Refining an antibody Fv against a polyketide cyclase

The starting design is an antibody Fv that sits against a largely hydrophobic patch on a polyketide cyclase from an unclassified Hydrogenophaga. Nothing here is measured in the laboratory: structures and binding effects alike are computational predictions.

Target sequence: MLIEHRITISTPPGPIFQIYADVPHWRQWDPDTRAATLDGPLAAGSRGTLTPTQGNTVPMVVTFADPARGFTVESRIPLLLRMVFEHEMTPLGPSQTEVVHRVTLSGLLSSLIGPALKRQLDAGLPVTLARLKQMAETGSPD

Starting design: VH: EVQLQQSGPELVKPGASVKISCKASGYKSTFPLVNWVKQSHGKSLEWIGNILNFRGLISYNQKFKGKATLTVDKSSTTAYMELRSLTSEDSAVYYCTRIGDNSPGMAYWGQGTTLTVSS VL: DIVMTQSHKFMSTSVGDRVSITCKASQDVKNHLAWYQQKPGQSPKLLIYSADSRYTGVPDRFTGSGSGTDFTFTISSVQAEDLAVYYCQQSSGETQTFGGGTKLEIK

Predicted starting complex, target first:
């Protein structure tokens, strides 16, 4: 199962990645996140936790990060659920970047919870992207 | 081993509400997917819904939207189902269930809670 | 909602017989099908998940087969303790649904 949303931000990728790399402040642009930690920089192999506004804290691992391209994190319930959260940046011009947030679900639980999670993410990801745009373009959270 | 202990039987009047609890022991996962199932006397099983304590994920059978409310206690291993505006049609045995550690099937079942709605 | 139909409400058998219980889905449920046993006065017990996988501790005489819309649950050699109602259940749709049950009676 795949959920994907996108937005165009009127900055180069660098300022957007600085917002992504400020992991303790993710709640400023992601209203579904109450808290986030990493044991190192936003870089492949770093591990941490993500606490949603509702529900238990989940582990996360950064599987990809590039200041020009974005980053990816993965969370799992072993054997039952794999969640991959992609954050892609593609330059469209000197002061324009397309940003794609994509969530992929796989595993045995994906059929049991996937429809509910898709509805939640289809409602929430556009809001997350709009806040990210505002922060990157103005330097101020919404 | 996972065991599910439900609150005891309920005898209530029409129009009342009831809140059934389901407490897990022996729990090894941080992500319990808890299902609730109704069994009316002499009838089959009906799935009411499920709740996962992750991002507030709750799914309801359309038949039970507005009737049932599913919650979990974040500081404990207890799930709850509240049934409101009770009628005699709500009289049944109610089960909480959990999936197995390595399977999507409902491997763990509570002992059941008998609800009797009597005027 | 996906309707699960068990064509036989009752089946009579003898100890040692092979018995098969069928379950038909109104839509493709892939392999997202489970079988449960409910003995009198007890909670249901999971026997088979993912159409053909036995849950931990379930005896080898219990097997499941099928995919898509047509499923079969088989007891290869019925024992006296197999007196129960057997339910199929799908988890492919947003609303999970059970079959009406098949009561296995021992002659």
């Amino acid at each position: 199962m795949l959920i994907e949303h996108r937005i165009t931000i009127s900055t180069p990728p660098g300022p957007i990645f600085q917002i992504y790399a400020d992991v303790p402040h993710w709640r400023q642009w992601d209203p579904d996140t109450r808290a986030a930690t990493l044991d190192g920089p936003l870089a492949a192999g770093s591990r941490g936790t993500l606490t949603p506004t509702q529900g238990n804290t989940v582990p996360m691992v950064v599987t990809f990060a590039d200041p020009a391209r974005g980053f990816t994190v993965e969370s799992r319930i072993p054997l039952l659920l794999r969640m991959v959260f992609e954050h892609e940046m593609t330059p469209l011009g000197p002061s324009q970047t397309e940003v794609v947030h994509r969530v992929t679900l796989s595993g045995l639980l994906s059929s049991l919870i996937g429809p509910a999670l898709k509805r939640q993410l289809d409602a929430g990801l556009p809001v997350t992207l709009a806040r990210l745009k505002q922060m990157a373009e103005t330097g101020s959270p919404d | 081993e996972v065991q599910l202990q439900q609150s005891g039987p309920e005898l209530v009047k029409p129009g009342a509400s009831v809140k059934i609890s389901c407490k897990a022991s022996g729990y090894k996962s941080t992500f319990p997917l808890v299902n609730w199932v109704k069994q009316s006397h002499g009838k089959s099983l009906e799935w009411i819904g499920n709740i996962l304590n992750f991002r507030g994920l709750i799914s309801y059978n359309q038949k039970f939207k507005g009737k049932a409310t599913l919650t979990v206690d974040k500081s404990s291993t207890t799930a709850y189902m509240e049934l409101r505006s009770l009628t005699s049609e709500d009289s049944a045995v109610y089960y909480c269930t959990r999936i197995g550690d390595n399977s999507p099937g409902m491997a763990y079942w509570g002992q059941g809670t008998t609800l009797t709605v009597s005027s | 909602d996906i309707v699960m139909t068990q064509s036989h409400k009752f089946m009579s058998t003898s100890v040692g017989d092979r018995v098969s219980i069928t379950c038909k889905a109104s839509q493709d449920v892939k392999n997202h099908l489970a079988w449960y046993q409910q003995k009198p006065g007890q909670s249901p017990k999971l026997l088979i998940y993912s159409a053909d996988s036995r849950y931990t501790g379930v005896p080898d005489r219990f097997t499941g087969s099928g995919s898509g819309t047509d499923f079969t649950f088989t007891i290869s050699s019925v024992q006296a303790e197999d007196l129960a109602v057997y339910y199929c259940q799908q988890s492919s749709g947003e609303t999970q649904t059970f079959g009406g049950g098949t009561k296995l009676e021992i002659k």

Numbering is sequential along each chain and follows no antibody scheme. Binder residues are marked VH or VL, and all others belong to the target.

CDR-H2 supplies much of the interface. VH Leu52, VH Phe54 and VH Leu57 cover nonpolar side chains on the target's strands and a helix, while VH Arg55 forms a salt bridge with Asp32. CDR-H1 and CDR-H3 add hydrophobic contacts, and VL Glu94 pairs with Arg119. This design is the current lead until a variant betters it.

The first variant combines VH Gly56Asn and VL Gly93Ser. The VH glycine only grazes Gln54, and the VL glycine has no lasting contact. Predicted binding improves relative to the current lead, and both replacements are kept. The asparagine lies against Gln54 and hydrogen-bonds to it, and VH Leu57 now reaches Gln120. Because the serine makes no steady contact, the pairing of amides is the likelier cause, although neither replacement is tested alone.

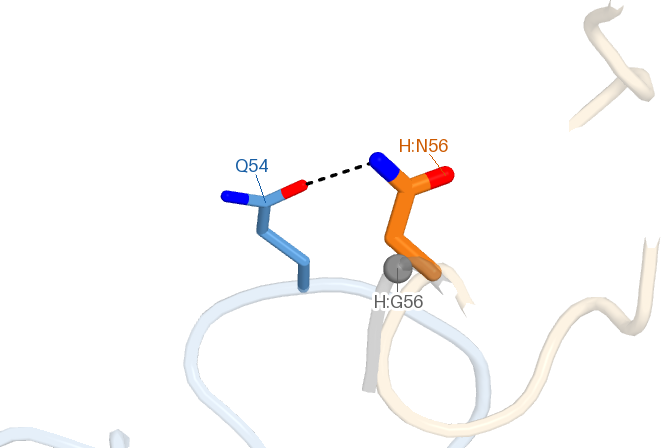
VH Gly56Asn beside Gln54, with the old residue gray, the new one orange and the target blue. These views use one predicted model apiece and draw its polar contacts as dashes; the discussion ignores those that don't recur across predictions.

VH Arg55Gln replaces the arginine that pairs with Asp32, touches Pro52 and Leu117, and hydrogen-bonds to Gln54 and Gln120. The binder bearing it is predicted to underperform the current lead, so arginine stays. Glutamine retains only the Pro52 contact and a backbone hydrogen bond to Gln120, and VH Leu33 leaves Leu112 and Ile113. The shorter, neutral amide may fit this site poorly.

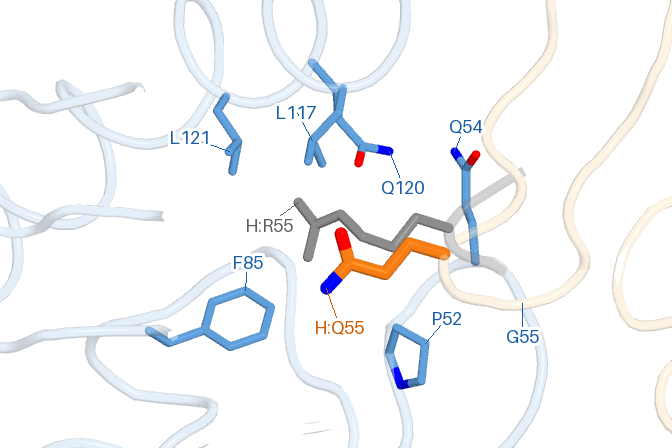
VH Arg55Gln among Pro52, Gln54, Leu117 and Gln120.

VH Arg55Gly removes the same side chain entirely, while VH Ile99Val shortens a residue touching Leu109 and Leu112. The pair is expected to leave the strength of the complex about unchanged, and is not adopted. Glycine keeps the backbone hydrogen bonds to Gln54 and Gln120, valine still meets Leu109, and VL Ser91 gains contacts with Ser111 and Leu112. The salt bridge is thus dispensable here, perhaps because the backbone bonds survive and new contacts compensate.

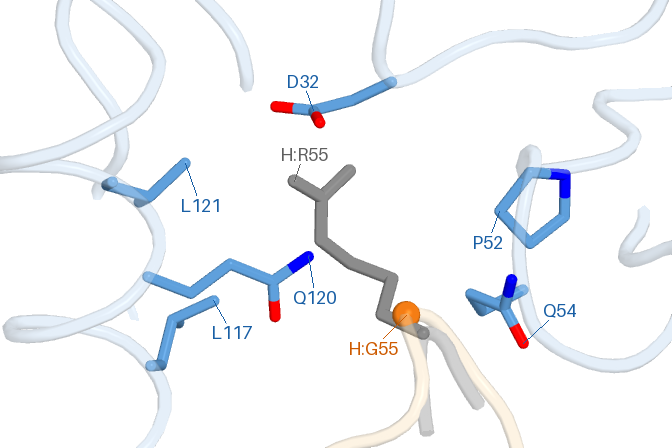
VH Arg55Gly with Asp32, Pro52, Gln54 and Gln120.

In the pair VH Ser29Ile and VH Phe54Asn, the old serine has no steady partner, whereas the phenylalanine rests on Val58 and Met83. Applied to the current lead, the pair strongly disfavors predicted binding and is dropped. The variant cannot be placed reliably on the target, so its contacts are unknown. A polar amide on a nonpolar surface is a plausible cause, but the isoleucine may contribute.

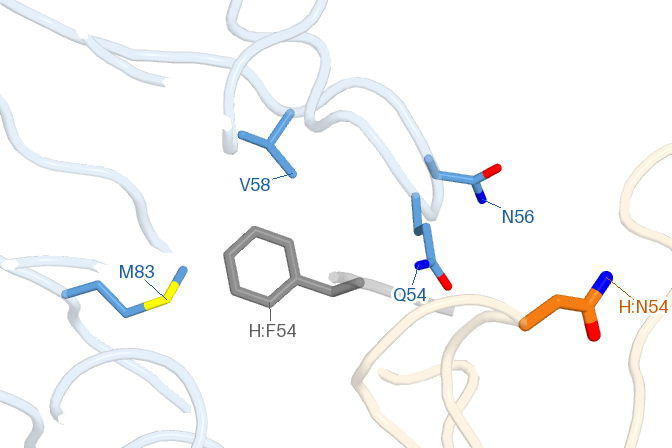
VH Phe54Asn, laid onto the earlier design's pose, near Val58 and Met83.

VH Phe31Leu exchanges a CDR-H1 ring that lies across Val58 and Ile77. Predicted binding is essentially unchanged relative to the current lead, which keeps its phenylalanine. Leucine holds Ile77 but loses Val58, suggesting that a smaller hydrophobic side chain suffices.

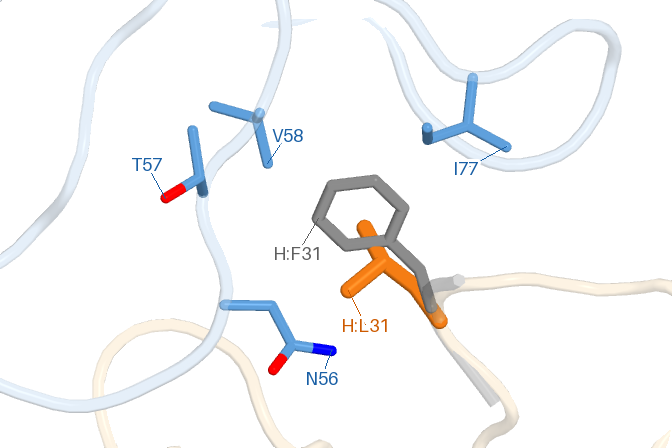
VH Phe31Leu beside Val58 and Ile77.

VH Phe54Thr again replaces the ring on Val58 and Met83, now with VH Ser103Trp at a residue that brushes Leu108. The binder bearing both is predicted to fall far short of the current lead and is set aside. No dependable pose emerges. Threonine may be too polar for the site, or tryptophan too bulky for CDR-H3.

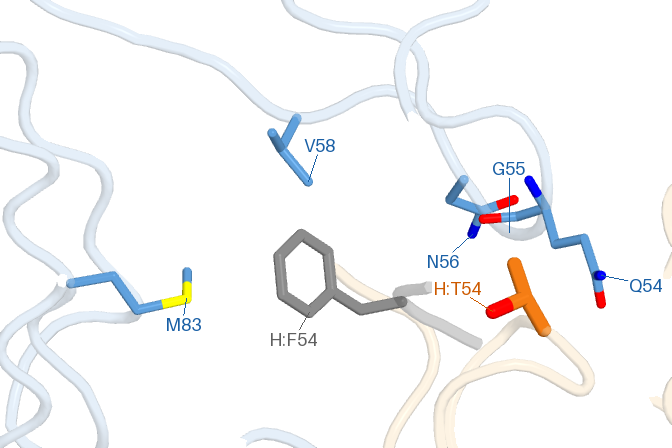
VH Phe54Thr, superimposed on the earlier design's pose, near Val58 and Met83.

VH Leu52Phe enlarges a side chain whose only partner is Ile113. This replacement is expected to strengthen the complex, and it joins the current lead. The ring keeps Ile113 and extends to Ile77 and Leu81, probably filling hydrophobic space between helix and strands. VH Leu33 loses its target contacts, while VL Gln96 gains Leu112 and VL Ser92 gains a backbone hydrogen bond to Ser111.

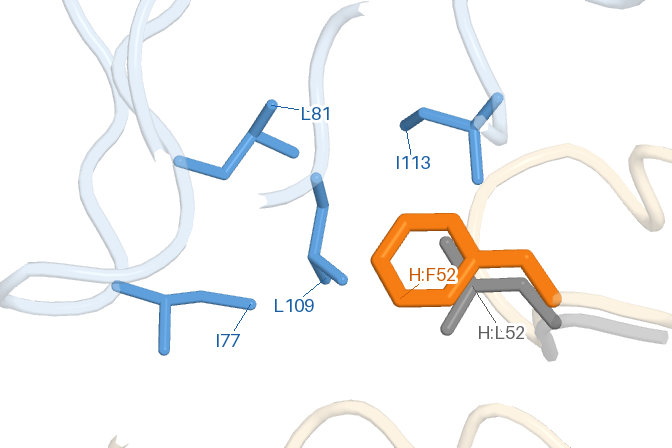
VH Leu52Phe among Ile77, Leu81, Leu109 and Ile113.

VL Ser92Ala removes the hydroxyl from the residue now bonded to Ser111. Applied to the current lead, it is neutral for predicted binding and is not retained. The hydrogen bond persists, as befits one made through the backbone, and VH Asn102 picks up Leu79.

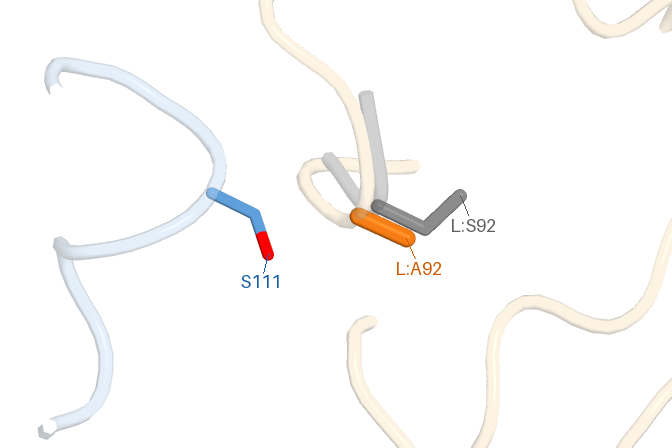
VL Ser92Ala beside Ser111.

VL Ser92Tyr puts a large ring at the same position next to Ser111. Computed binding is about unchanged relative to the current lead, so serine remains. Tyrosine preserves the backbone bond and leans on Ser111, while VH Leu57 loses Ile113. Side-chain size seems to matter little here.

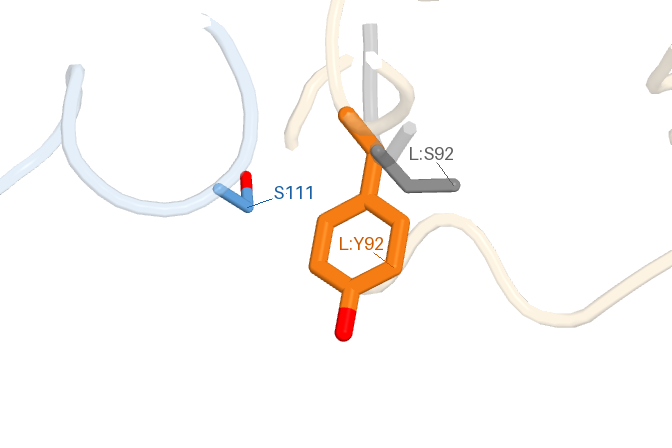
VL Ser92Tyr beside Ser111.

The next variant joins VH Pro32Ser to VL His32Phe. The proline has no stable contact, and the histidine just skims Ser111. The binder bearing both is predicted to outperform the current lead and takes its place. The phenylalanine meets Leu108, VH Leu33 regains Leu109, and VH Thr30 makes a backbone hydrogen bond to Asn56, although the backbone bonds to Gln54 and Ser111 lapse. Covering Leu108 with a nonpolar ring may explain the gain, but the serine, still without a partner, could help by relaxing CDR-H1.

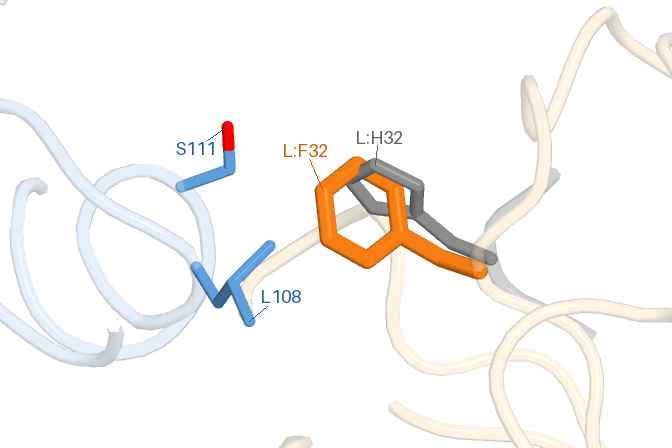
VL His32Phe with Leu108 and Ser111.

VH Ile99Tyr and VH Asn102His both alter CDR-H3, where the isoleucine touches Leu109 and the asparagine grazes Leu79, Leu80 and Leu108. Together they are expected to weaken the complex, and neither is kept. Tyrosine reaches both Leu109 and Leu112, histidine stays marginal, and VH Leu57 loses Ile113 as other hydrophobic contacts appear. The contacts do not readily explain the decline.

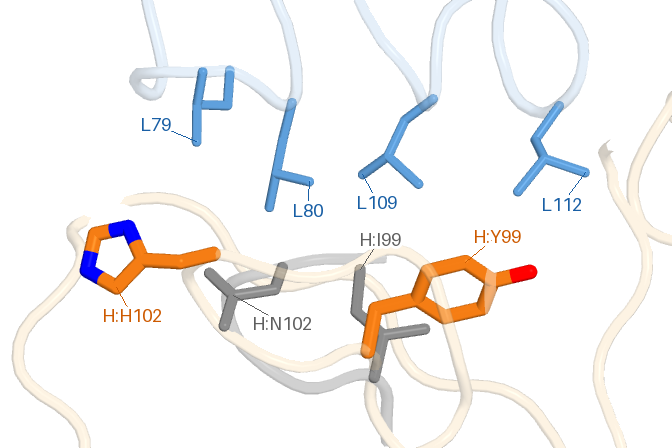
VH Ile99Tyr and VH Asn102His with Leu79, Leu80, Leu109 and Leu112.

VH Arg55Leu and VH Leu57Tyr replace the partner of Asp32 and a leucine nestled among Ile113, Ala116, Leu117 and Gln120. Applied to the current lead, they heavily disfavor predicted binding and are discarded. The new leucine meets Met83 and Leu117, but neither position holds Gln120. The salt bridge disappears, as does a backbone hydrogen bond from VH Ile58 to Arg119. Added hydrophobic contact apparently fails to repay the lost polar bonds, though the two replacements cannot be judged separately.

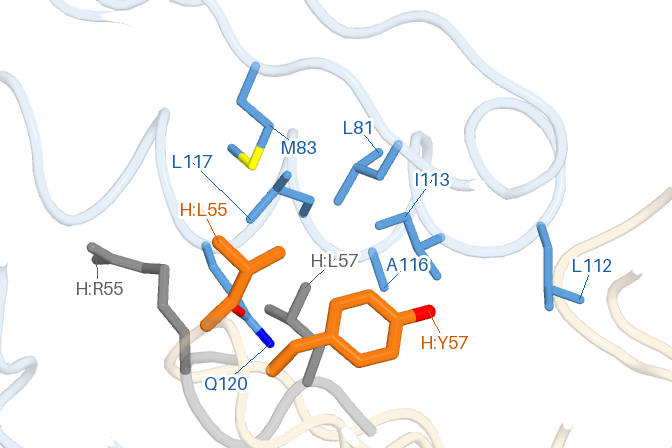
VH Arg55Leu and VH Leu57Tyr with Met83, Ile113, Ala116, Leu117 and Gln120.

VH Phe31Ile alters the ring on Val58 and Ile77, and the accompanying VH Arg55Phe alters the link to Asp32 and Gln120. Predicted binding is weakened relative to the current lead, which stands. Isoleucine keeps both partners. The new ring meets Pro52, Phe85 and Leu117, and its backbone bonds to Gln54, but the bonds to Asp32 and Gln120 vanish, along with that from VH Ile58 to Arg119. These losses make VH Arg55Phe the likelier cause.

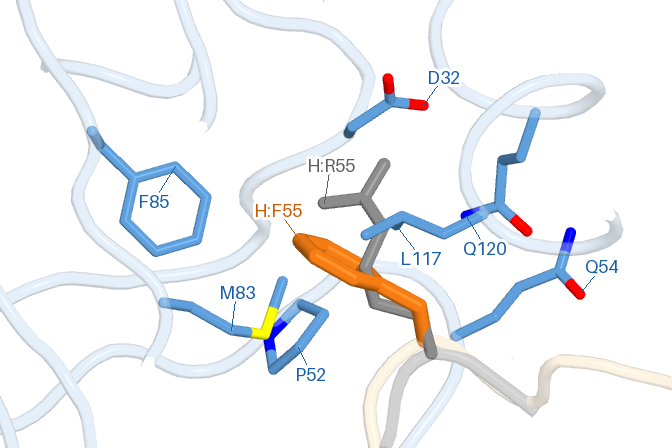
VH Arg55Phe among Asp32, Pro52, Phe85, Leu117 and Gln120.

VH Phe52Leu and VH Phe54Val shrink two rings, the first touching Ile77, Leu81 and Ile113, the second Val58 and Met83. The binder bearing them is predicted to perform like the current lead, and both rings stay. Leucine retains only Ile113, valine makes glancing contact, and VH Arg55 loses its salt bridge. Given the earlier gain from VH Leu52Phe, this is hard to explain, although VH Phe31 may compensate by reaching Leu80 and Leu109. At VH position 54, nonpolar character may matter more than a ring.

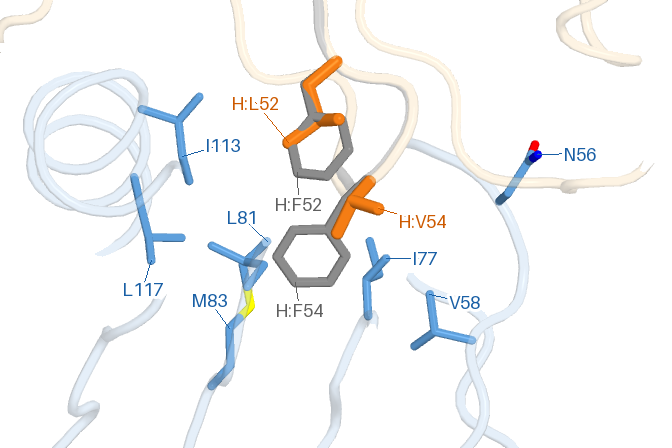
VH Phe52Leu and VH Phe54Val with Val58, Ile77, Leu81, Met83 and Ile113.

VH Leu57Pro and VL Ser92Pro replace the leucine lying along the target helix and a serine now scarcely touching Ser111. The prolines are expected to weaken the complex greatly and are rejected. VH Pro57 reaches only Ala116, its neighbors lose hydrogen bonds to Arg119 and Gln120, and VL Phe32 leaves Leu108. Reduced helix coverage probably contributes, and either proline could distort its loop.

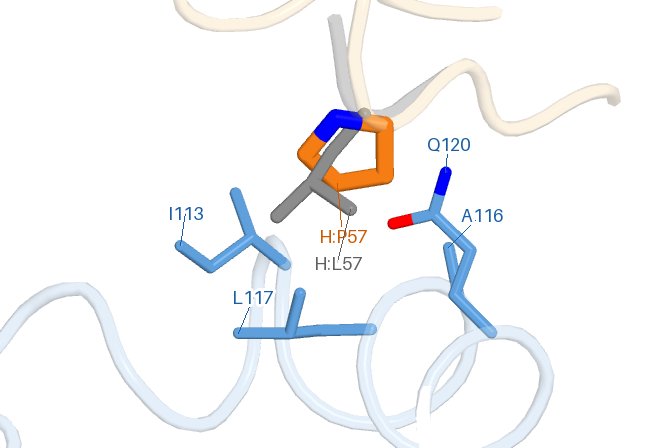
VH Leu57Pro beside Ile113, Ala116, Leu117 and Gln120.

VH Ser59Gln and VH Ser103Lys lengthen two peripheral residues, one grazing Leu112, Ala116 and Arg119, the other Leu80 and Leu108. Applied to the current lead, they disfavor predicted binding, so both serines remain. Glutamine bonds to the Leu112 backbone and touches Ala116, but VH Ile58 loses Arg119 and VL Phe32 loses Leu108. The longer side chains may displace these neighbors, and lysine brings a charge near nonpolar Leu80.

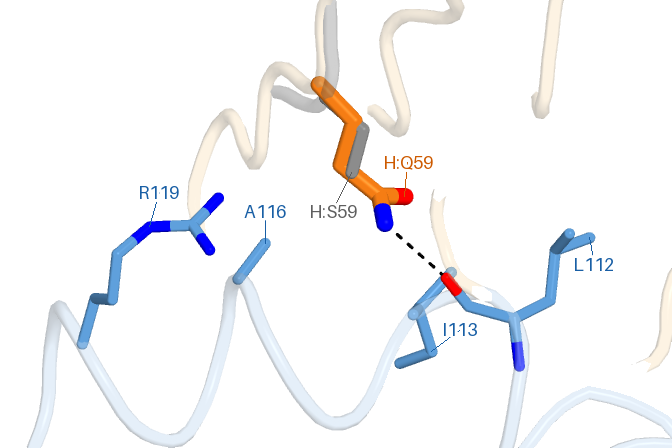
VH Ser59Gln with Leu112, Ile113, Ala116 and Arg119.

VH Ile99Val, now on its own, trims the side chain touching Leu109. Predicted binding is about unchanged relative to the current lead, which keeps isoleucine. Valine has no persistent contact, while VH Leu33 gains Ile113, suggesting that the lost contact is minor or easily offset.

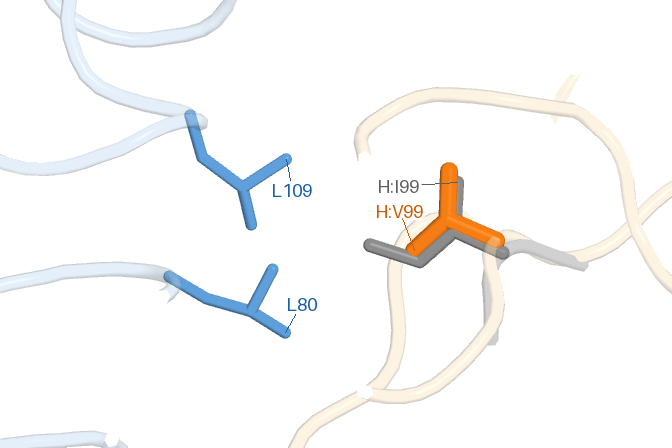
VH Ile99Val near Leu80 and Leu109.

The best design overall carries VH Pro32Ser, VH Leu52Phe, VH Gly56Asn, VL His32Phe and VL Gly93Ser. Its interface is modelled with confidence, and its predicted binding is far better than that of the starting design.

Final design: VH: EVQLQQSGPELVKPGASVKISCKASGYKSTFSLVNWVKQSHGKSLEWIGNIFNFRNLISYNQKFKGKATLTVDKSSTTAYMELRSLTSEDSAVYYCTRIGDNSPGMAYWGQGTTLTVSS VL: DIVMTQSHKFMSTSVGDRVSITCKASQDVKNFLAWYQQKPGQSPKLLIYSADSRYTGVPDRFTGSGSGTDFTFTISSVQAEDLAVYYCQQSSSETQTFGGGTKLEIK

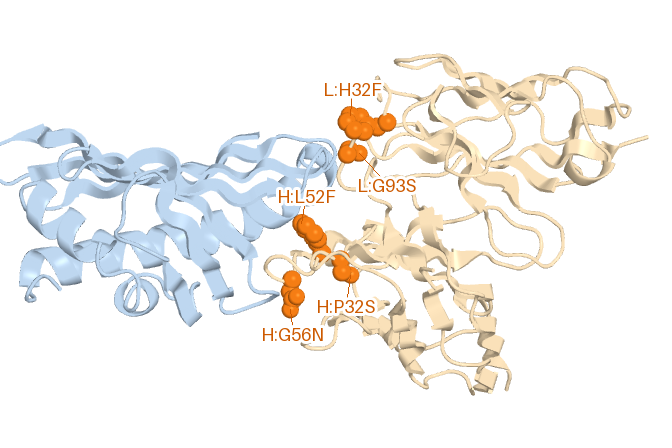
The final complex, with the target pale blue, the binder pale orange and side chains that differ from the start as orange spheres.

Against this target, the predictions favor a hydrophobic interface centered on CDR-H2 and edged with polar bonds. Phenylalanine at VH 52, spanning Ile77, Leu81 and Ile113, is the only gain traced to a single replacement. It is best accompanied by a nonpolar residue at VH 54, leucine at VH 57 and a hydrophobic residue at VH 31. Arginine is the preferred choice at VH 55, reaching Asp32 and Gln120, although glycine is tolerated in one pairing. Asparagine at VH 56, against Gln54, and phenylalanine at VL 32, against Leu108, are each favored as part of a pair. VL 92 accepts serine, alanine or tyrosine, and VH 99 isoleucine or valine.

The predictions disfavor glutamine at VH 55. On the less certain evidence of paired replacements, they also argue against large hydrophobic residues there, polar residues at VH 54, proline or tyrosine at VH 57, and added bulk at VH 59 or in CDR-H3.